The target is a TraR/DksA family transcriptional regulator from the Telluria group.

Target sequence: MNGLETQQWETLQERLRQDYAGLLAQLADETLHTAALRRPLPHETQASPSDNASQRSFEAQQMEAAAHTLQQLQSVRHALTKFAEASYGLCESCGDHIGYSRLNARPDARLCIDCQTRAELHGRPQPA

Starting antibody Fv (chains H: and L:, each numbered sequentially; unprefixed residues are the target's): VH: EVQLVESGGGLVQPGGSLRLSCAASGFSLSKYGMHWVRQAPGKGLEWVASISPGGSSTSYADSVKGRFTISADTSKNTAYLQMNSLRAEDTAVYYCARFAVRELPEGEEDRTYWGQGTLVTVSS VL: DIQMTQSPSSLSASVGDRVTITCRASQSILTFLAWYQQKPGKAPKLLIYSASTLESGVPSRFSGSRSGTDFTLTISSLQPEDFATYYCQQMLMLPLTFGQGTKVEIK

Here is the predicted structure of the unmutated complex.
Amino acid sequence: MNGLETQQWETLQERLRQDYAGLLAQLADETLHTAALRRPLPHETQASPSDNASQRSFEAQQMEAAAHTLQQLQSVRHALTKFAEASYGLCESCGDHIGYSRLNARPDARLCIDCQTRAELHGRPQPA
Amino acid sequence: EVQLVESGGGLVQPGGSLRLSCAASGFSLSKYGMHWVRQAPGKGLEWVASISPGGSSTSYADSVKGRFTISADTSKNTAYLQMNSLRAEDTAVYYCARFAVRELPEGEEDRTYWGQGTLVTVSS
Amino acid sequence: DIQMTQSPSSLSASVGDRVTITCRASQSILTFLAWYQQKPGKAPKLLIYSASTLESGVPSRFSGSRSGTDFTLTISSLQPEDFATYYCQQMLMLPLTFGQGTKVEIK
Repeated sequence: MNGLETQQWETLQERLRQDYAGLLAQLADETLHTAALRRPLPHETQASPSDNASQRSFEAQQMEAAAHTLQQLQSVRHALTKFAEASYGLCESCGDHIGYSRLNARPDARLCIDCQTRAELHGRPQPA
Repeated sequence: EVQLVESGGGLVQPGGSLRLSCAASGFSLSKYGMHWVRQAPGKGLEWVASISPGGSSTSYADSVKGRFTISADTSKNTAYLQMNSLRAEDTAVYYCARFAVRELPEGEEDRTYWGQGTLVTVSS
Repeated sequence: DIQMTQSPSSLSASVGDRVTITCRASQSILTFLAWYQQKPGKAPKLLIYSASTLESGVPSRFSGSRSGTDFTLTISSLQPEDFATYYCQQMLMLPLTFGQGTKVEIK
């Protein structure tokens, strides 16, 4: 389907399912650590401004990691939704086949290599 | 407003043929896949066939493989189900549907739509 | 192929009752599950998608949840218009598969 043999289709879907499960576990771990760090600071109004700023900077770094994991999760989820529509493997810009070689390297690719290259040359890169 | 309207159902003898149509409005079949789902009288829902956006790929339930053909004419924004070698067990209401495929915030929520259904009766 | 085992096949309930319907997938479908309501002579109506997200215009008494491969549709306080047949559908892979349905009848 969409330029993929049945075994290729099934293998790519299984890889994406495993990636999704791994990213879910990673996100859960990152949010648990962030929640532990977000325990109320002892009397925040009593702590010095620099102590509070240092704690907020560390919390921002942890939230940034979780945001990155969430972005990856959303990309994998988007790819997974395409199997039920029979659209996995189609370029979202031109409708042509993305191709097994590209999908094997990047299962969540949305665009064929030509459309990806064009998008990167003419503006904001699309998520890979 | 998204609408799906099936037509072409009717009474047919076993071994006969029938073609169902699903006219889509409010979205393009070049951008969304289409599915046929059937329901025998008093029974549950059964997926029959799917066609990819733009019509390049198709998939079929084992029960209809080799007998049914799904197709799309993007210029008419219409999907079709050609049913050949019909059997009594093919008697059902046939729905076309577009299922939600995206959850990402892209400004528009991806939604599921069903047609009203068209009855196919296969009887001698 | 993914089998969806839905239970119960039917139930009798009174207006105001809490109703729970379950589906179990034969393998992981992540959160790719939809719940439908169907009344006689009508097309299925989407209630819940992505296991727990309520479709626009659906009353808040409907909710969905997931624990692993077990999915639950709950109607917190059954209303007269809720007497219908309910189906789950896995949305992860072809062939798309449905539960066999749960008929909710007036007691």

All structures and binding effects here are inferred by computation, not observed.

I'd call L:M93K a predicted loser for binding. This CDR-L3 position only grazes Q13 as either methionine or lysine, so the contacts don't explain the loss.

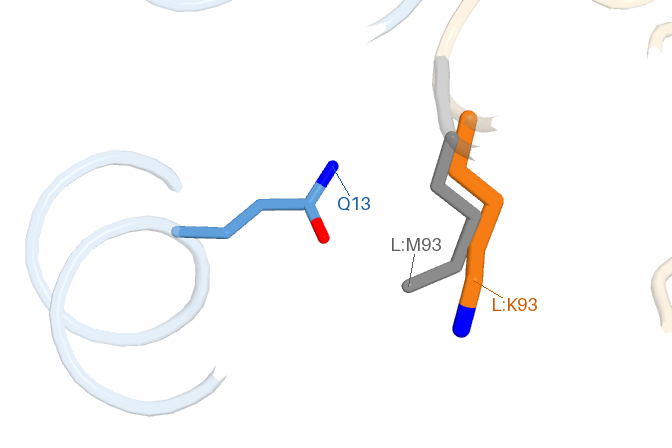
L:M93K beside Q13, with the old side chain gray, the new one orange and target residues blue. Throughout, dashed lines are the polar contacts of just the one model drawn; the description keeps to bonds found in a majority of the models.

The H:S52M+H:S59E+L:F32I+L:L96I mutant shows sharply reduced predicted binding. It has no reliable pose. In the parent, H:S52 and L:L96 touch the target lightly and H:S59 has no steady contact, while L:F32 lies against helical R77, L80 and T81. Losing that ring is a plausible cause, though not an isolated one.

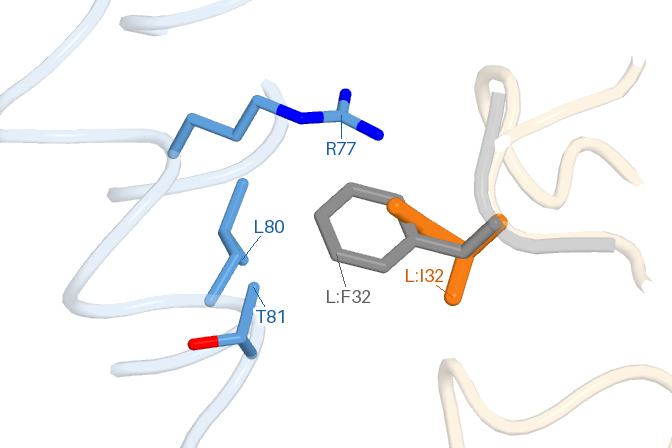
L:F32I with R77, L80 and T81, overlaid on the parent's pose.

Relative to the parent, H:S52Y+H:E103W+L:T31W+L:L92M seems to strongly disfavor the modelled complex. No dependable pose emerges. Tryptophans replace both the H:E103 salt bridge and the L:T31 hydrogen bond to R77, which may deprive that arginine of polar partners. L:L92's packing on R17 and L80 could also suffer.

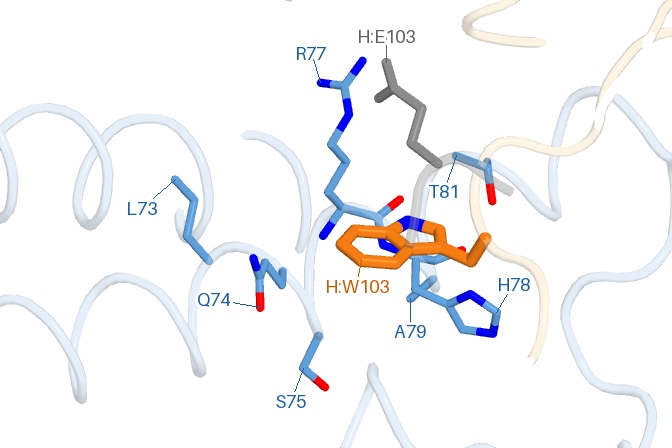
H:E103W near R77, H78 and T81, overlaid on the parent's pose.

There is reason to expect that H:S57Y makes binding much weaker. The CDR-H2 serine hydrogen-bonds to N2, and this substitution alone leaves the pose uncertain. The target's N-terminus may need a small polar neighbor at just this reach.

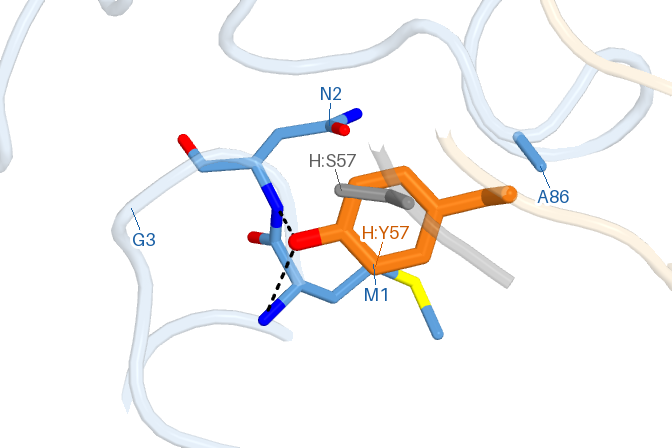
H:S57Y near M1, N2, G3 and A86.

H:S52I+H:E106Q+L:Q27Y+L:L30F is predicted to reduce affinity greatly. The model cannot place this mutant reliably. In the parent, H:S52 skirts E85, A86 and L90, L:Q27 brushes R17, L:L30 rests on Y20, and H:E106 makes no lasting contact. Added bulk could be responsible, but no single substitution can be blamed.

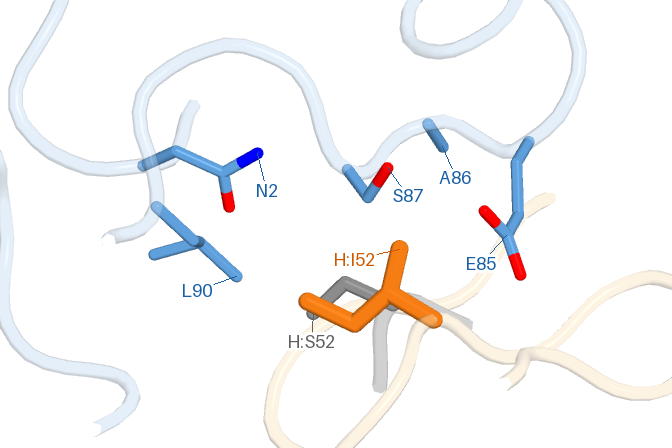
H:S52I near N2, E85, A86, S87 and L90.

The predicted affinity of L:S28T+L:L30I+L:F32I+L:S50F sinks far below the parent's. Its pose is unresolved. The substitutions remove the L:F32 ring and the L:S50 hydroxyl that bonds to R77, and add β-branching where L:S28's backbone meets R17 and L:L30 meets Y20. Together they may spoil the fit against the target's helices.

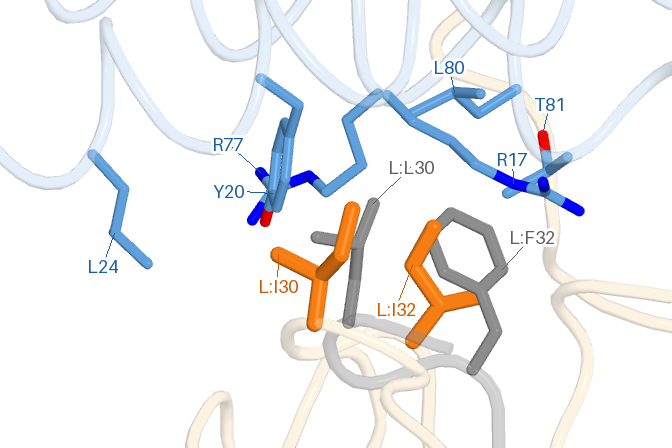
L:L30I and L:F32I with R17, Y20, L24, R77, L80 and T81.

I'd call H:Y32R+H:I51K+H:S59F+L:F32T a loser in the prediction. H:R32 gains a salt bridge to E85 and H:F59 packs against M1, W9 and A86, while position H:51 stays peripheral. However, L:T32 keeps none of the phenylalanine's packing, and both the H:V101 backbone bond to T81 and the L:L94 contact with A86 disappear. These losses apparently outweigh the gains.

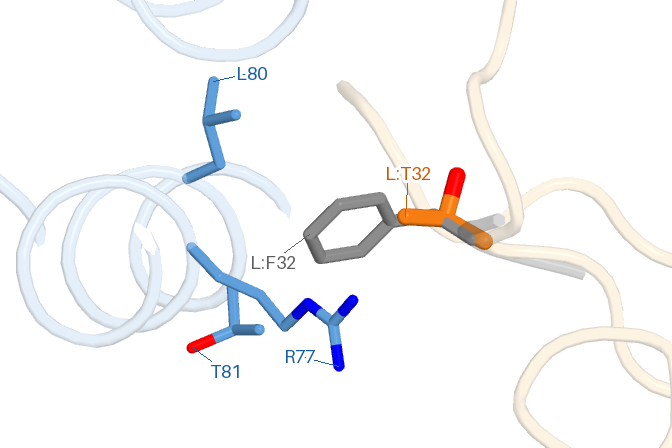
L:F32T opposite R77, L80 and T81.

The H:G33N+H:S57Y+H:E103D+L:S28G mutant shows far poorer computed binding. It yields no trustworthy pose. All the replaced residues made polar contacts, with E85, N2, R77 and R17 respectively. H:S57Y was already damaging alone, so little can be learned about its companions.

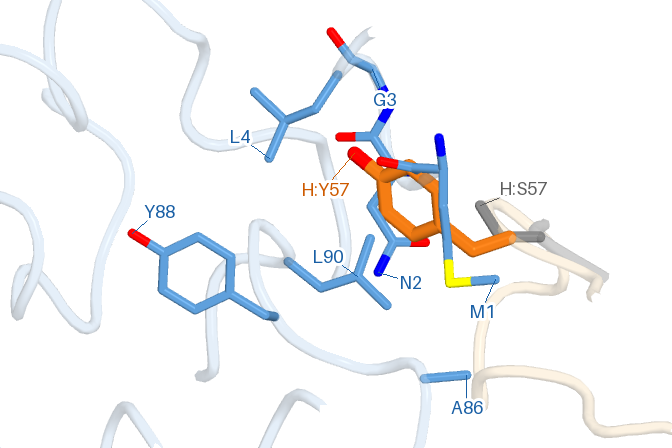
H:S57Y near M1, N2, A86 and Y88, overlaid on the parent's pose.

Relative to the parent, H:G33N alone appears to work heavily against the predicted complex. The CDR-H1 glycine bonds to E85 through its backbone, and the mutant has no settled pose. Asparagine has the same backbone groups, so its side chain probably crowds the site or alters the loop's shape.

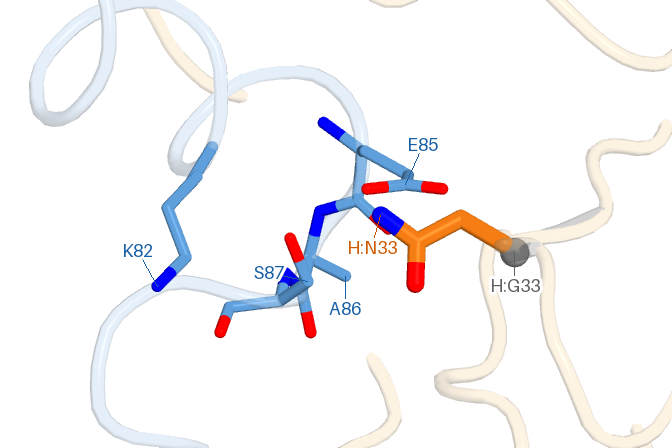
H:G33N near K82, E85, A86 and S87, overlaid on the parent's pose.

There is reason to expect that L:L30F makes binding stronger. Leucine packed only on Y20, whereas phenylalanine spreads across R17, Y20, A21 and L24, and L:M93 now packs on R17 too. The broad ring likely covers this largely nonpolar helix face better, suggesting that the earlier mutant containing it suffered from its other substitutions. L:L30F becomes the parent.

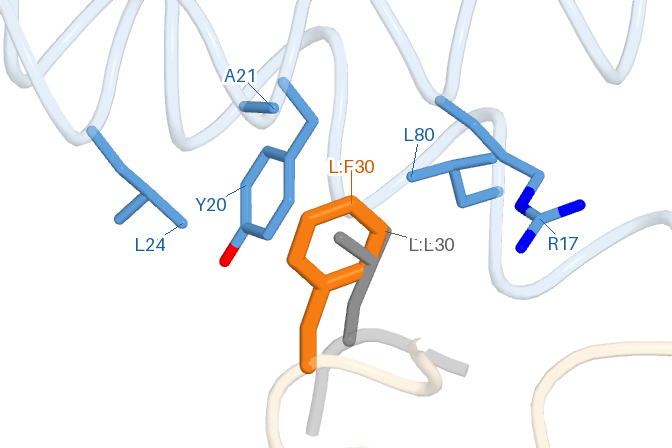
L:L30F with R17, Y20, A21, L24 and L80.

H:V101A+H:R102S+L:T31D+L:L94Y, compared with this parent, is predicted to enhance affinity. L:D31 turns a hydrogen bond with R77 into a salt bridge. L:Y94 gives up A86 but still packs on A84, and adds hydrogen bonds to the F83 and A84 backbone. H:S102 bonds to E85 through its own backbone, where the arginine had no stable contact, and H:S57 gains packing on N2.

In exchange, H:A101 loses valine's packing on T81 and E85, and L:L92 leaves L80. Better polar pairing may explain the net gain, but the credit is shared. All four substitutions carry forward into the new parent.

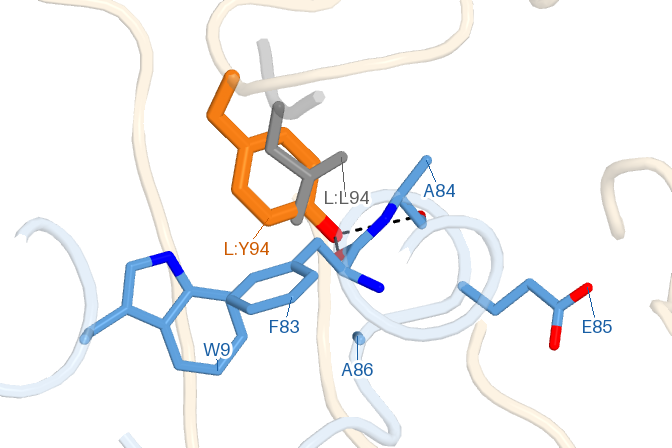
L:L94Y with W9, F83, A84, E85 and A86.

The modelled affinity of H:S57R+L:L92W+L:Y94R+L:L96F falls well below the parent's, and by a wide margin. No credible pose remains. The mutant replaces H:S57, which engages M1 and N2, and the backbone-binding L:Y94. It also enlarges L:L92 beside Q13 and L:L96 against A84. Lost hydrogen bonds and crowding are both plausible causes.

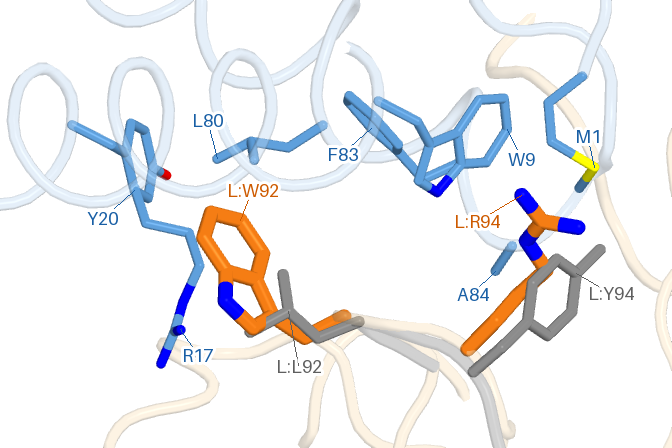
L:Y94R and L:L92W near W9, R17, Y20, L80, F83 and A84, overlaid on the parent's pose.

I'd call H:A100S neutral for predicted binding. Either side chain at this CDR-H3 position merely brushes E85, and the hydroxyl finds no target partner. The parent stays.

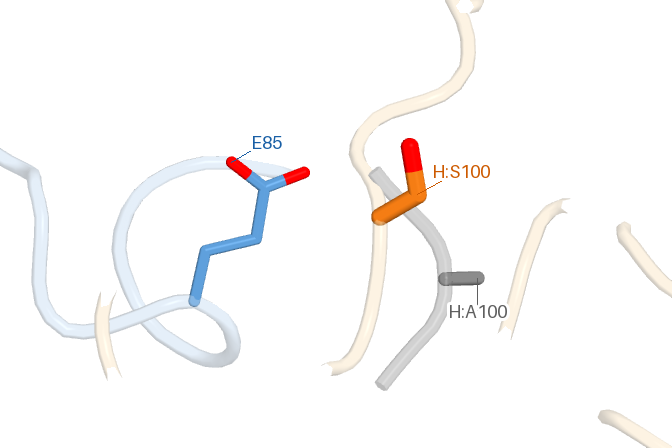
H:A100S beside E85.

The H:S52V+H:P53M+H:S102D+L:M93S mutant shows essentially unchanged computed binding. Its pose shifts. H:D102 trades the backbone bond to E85 for a salt bridge with R77 and a hydrogen bond and packing with H78. H:V52 adds L90 to its A86 contact, H:K31 reaches the target's S93 and C94, and H:H35 bonds to the A84 backbone.

Meanwhile, H:M53 loses proline's packing on S87 and L90, L:S93 loosens from Q13, and H:S57 loses M1 and its hydrogen bonds to N2. The exchanges seem to cancel, and the parent is kept.

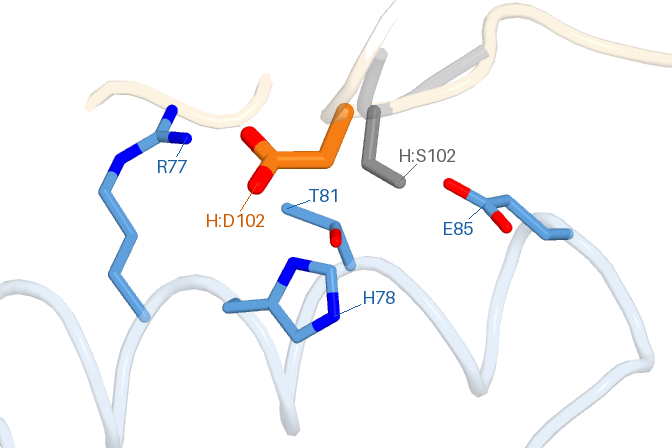
H:S102D with R77, H78, T81 and E85.

Relative to the parent, H:S57N+H:S102R+L:S28Y+L:Y94V seems to disfavor the predicted complex severely. Its placement is uncertain. Valine cannot reproduce L:Y94's side-chain hydrogen bonding, and asparagine may fit N2 less well than serine. Arginine's return at H:102 and added bulk at L:28, near R17, could also contribute.

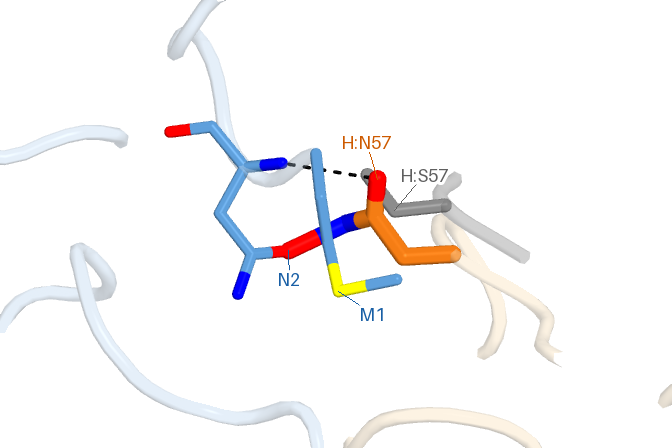
H:S57N beside M1 and N2.

The best design overall is L:L30F+H:V101A+H:R102S+L:T31D+L:L94Y, which has a confidently modelled interface and is predicted to bind far better than the start.

Final sequence: VH: EVQLVESGGGLVQPGGSLRLSCAASGFSLSKYGMHWVRQAPGKGLEWVASISPGGSSTSYADSVKGRFTISADTSKNTAYLQMNSLRAEDTAVYYCARFAASELPEGEEDRTYWGQGTLVTVSS VL: DIQMTQSPSSLSASVGDRVTITCRASQSIFDFLAWYQQKPGKAPKLLIYSASTLESGVPSRFSGSRSGTDFTLTISSLQPEDFATYYCQQMLMYPLTFGQGTKVEIK

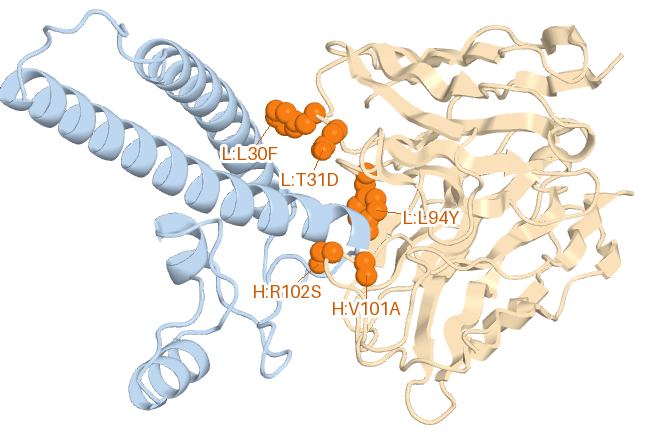
The final complex, with the target pale blue, the binder pale orange and side chains that differ from the start as orange spheres.

The predictions favor aromatic rings on the target's helices: phenylalanine at L:30 over R17, Y20, A21 and L24, and at L:32 over R77, L80 and T81. They also favor polar partners for its arginines, with L:D31 and L:S50 at R77 and H:E103 now at R110. At L:94, they favor a tyrosine that reaches the F83 and A84 backbone. Among these, only L:L30F was tested alone.

Near E85 and the N-terminus, the models prefer small residues, notably H:G33 and H:S57, alongside H:S102. Avoid H:G33N, H:S57Y and L:M93K, each predicted to weaken binding by itself. Be wary of replacing L:F32 or putting anything larger than valine at H:52, although those warnings rest only on combined substitutions.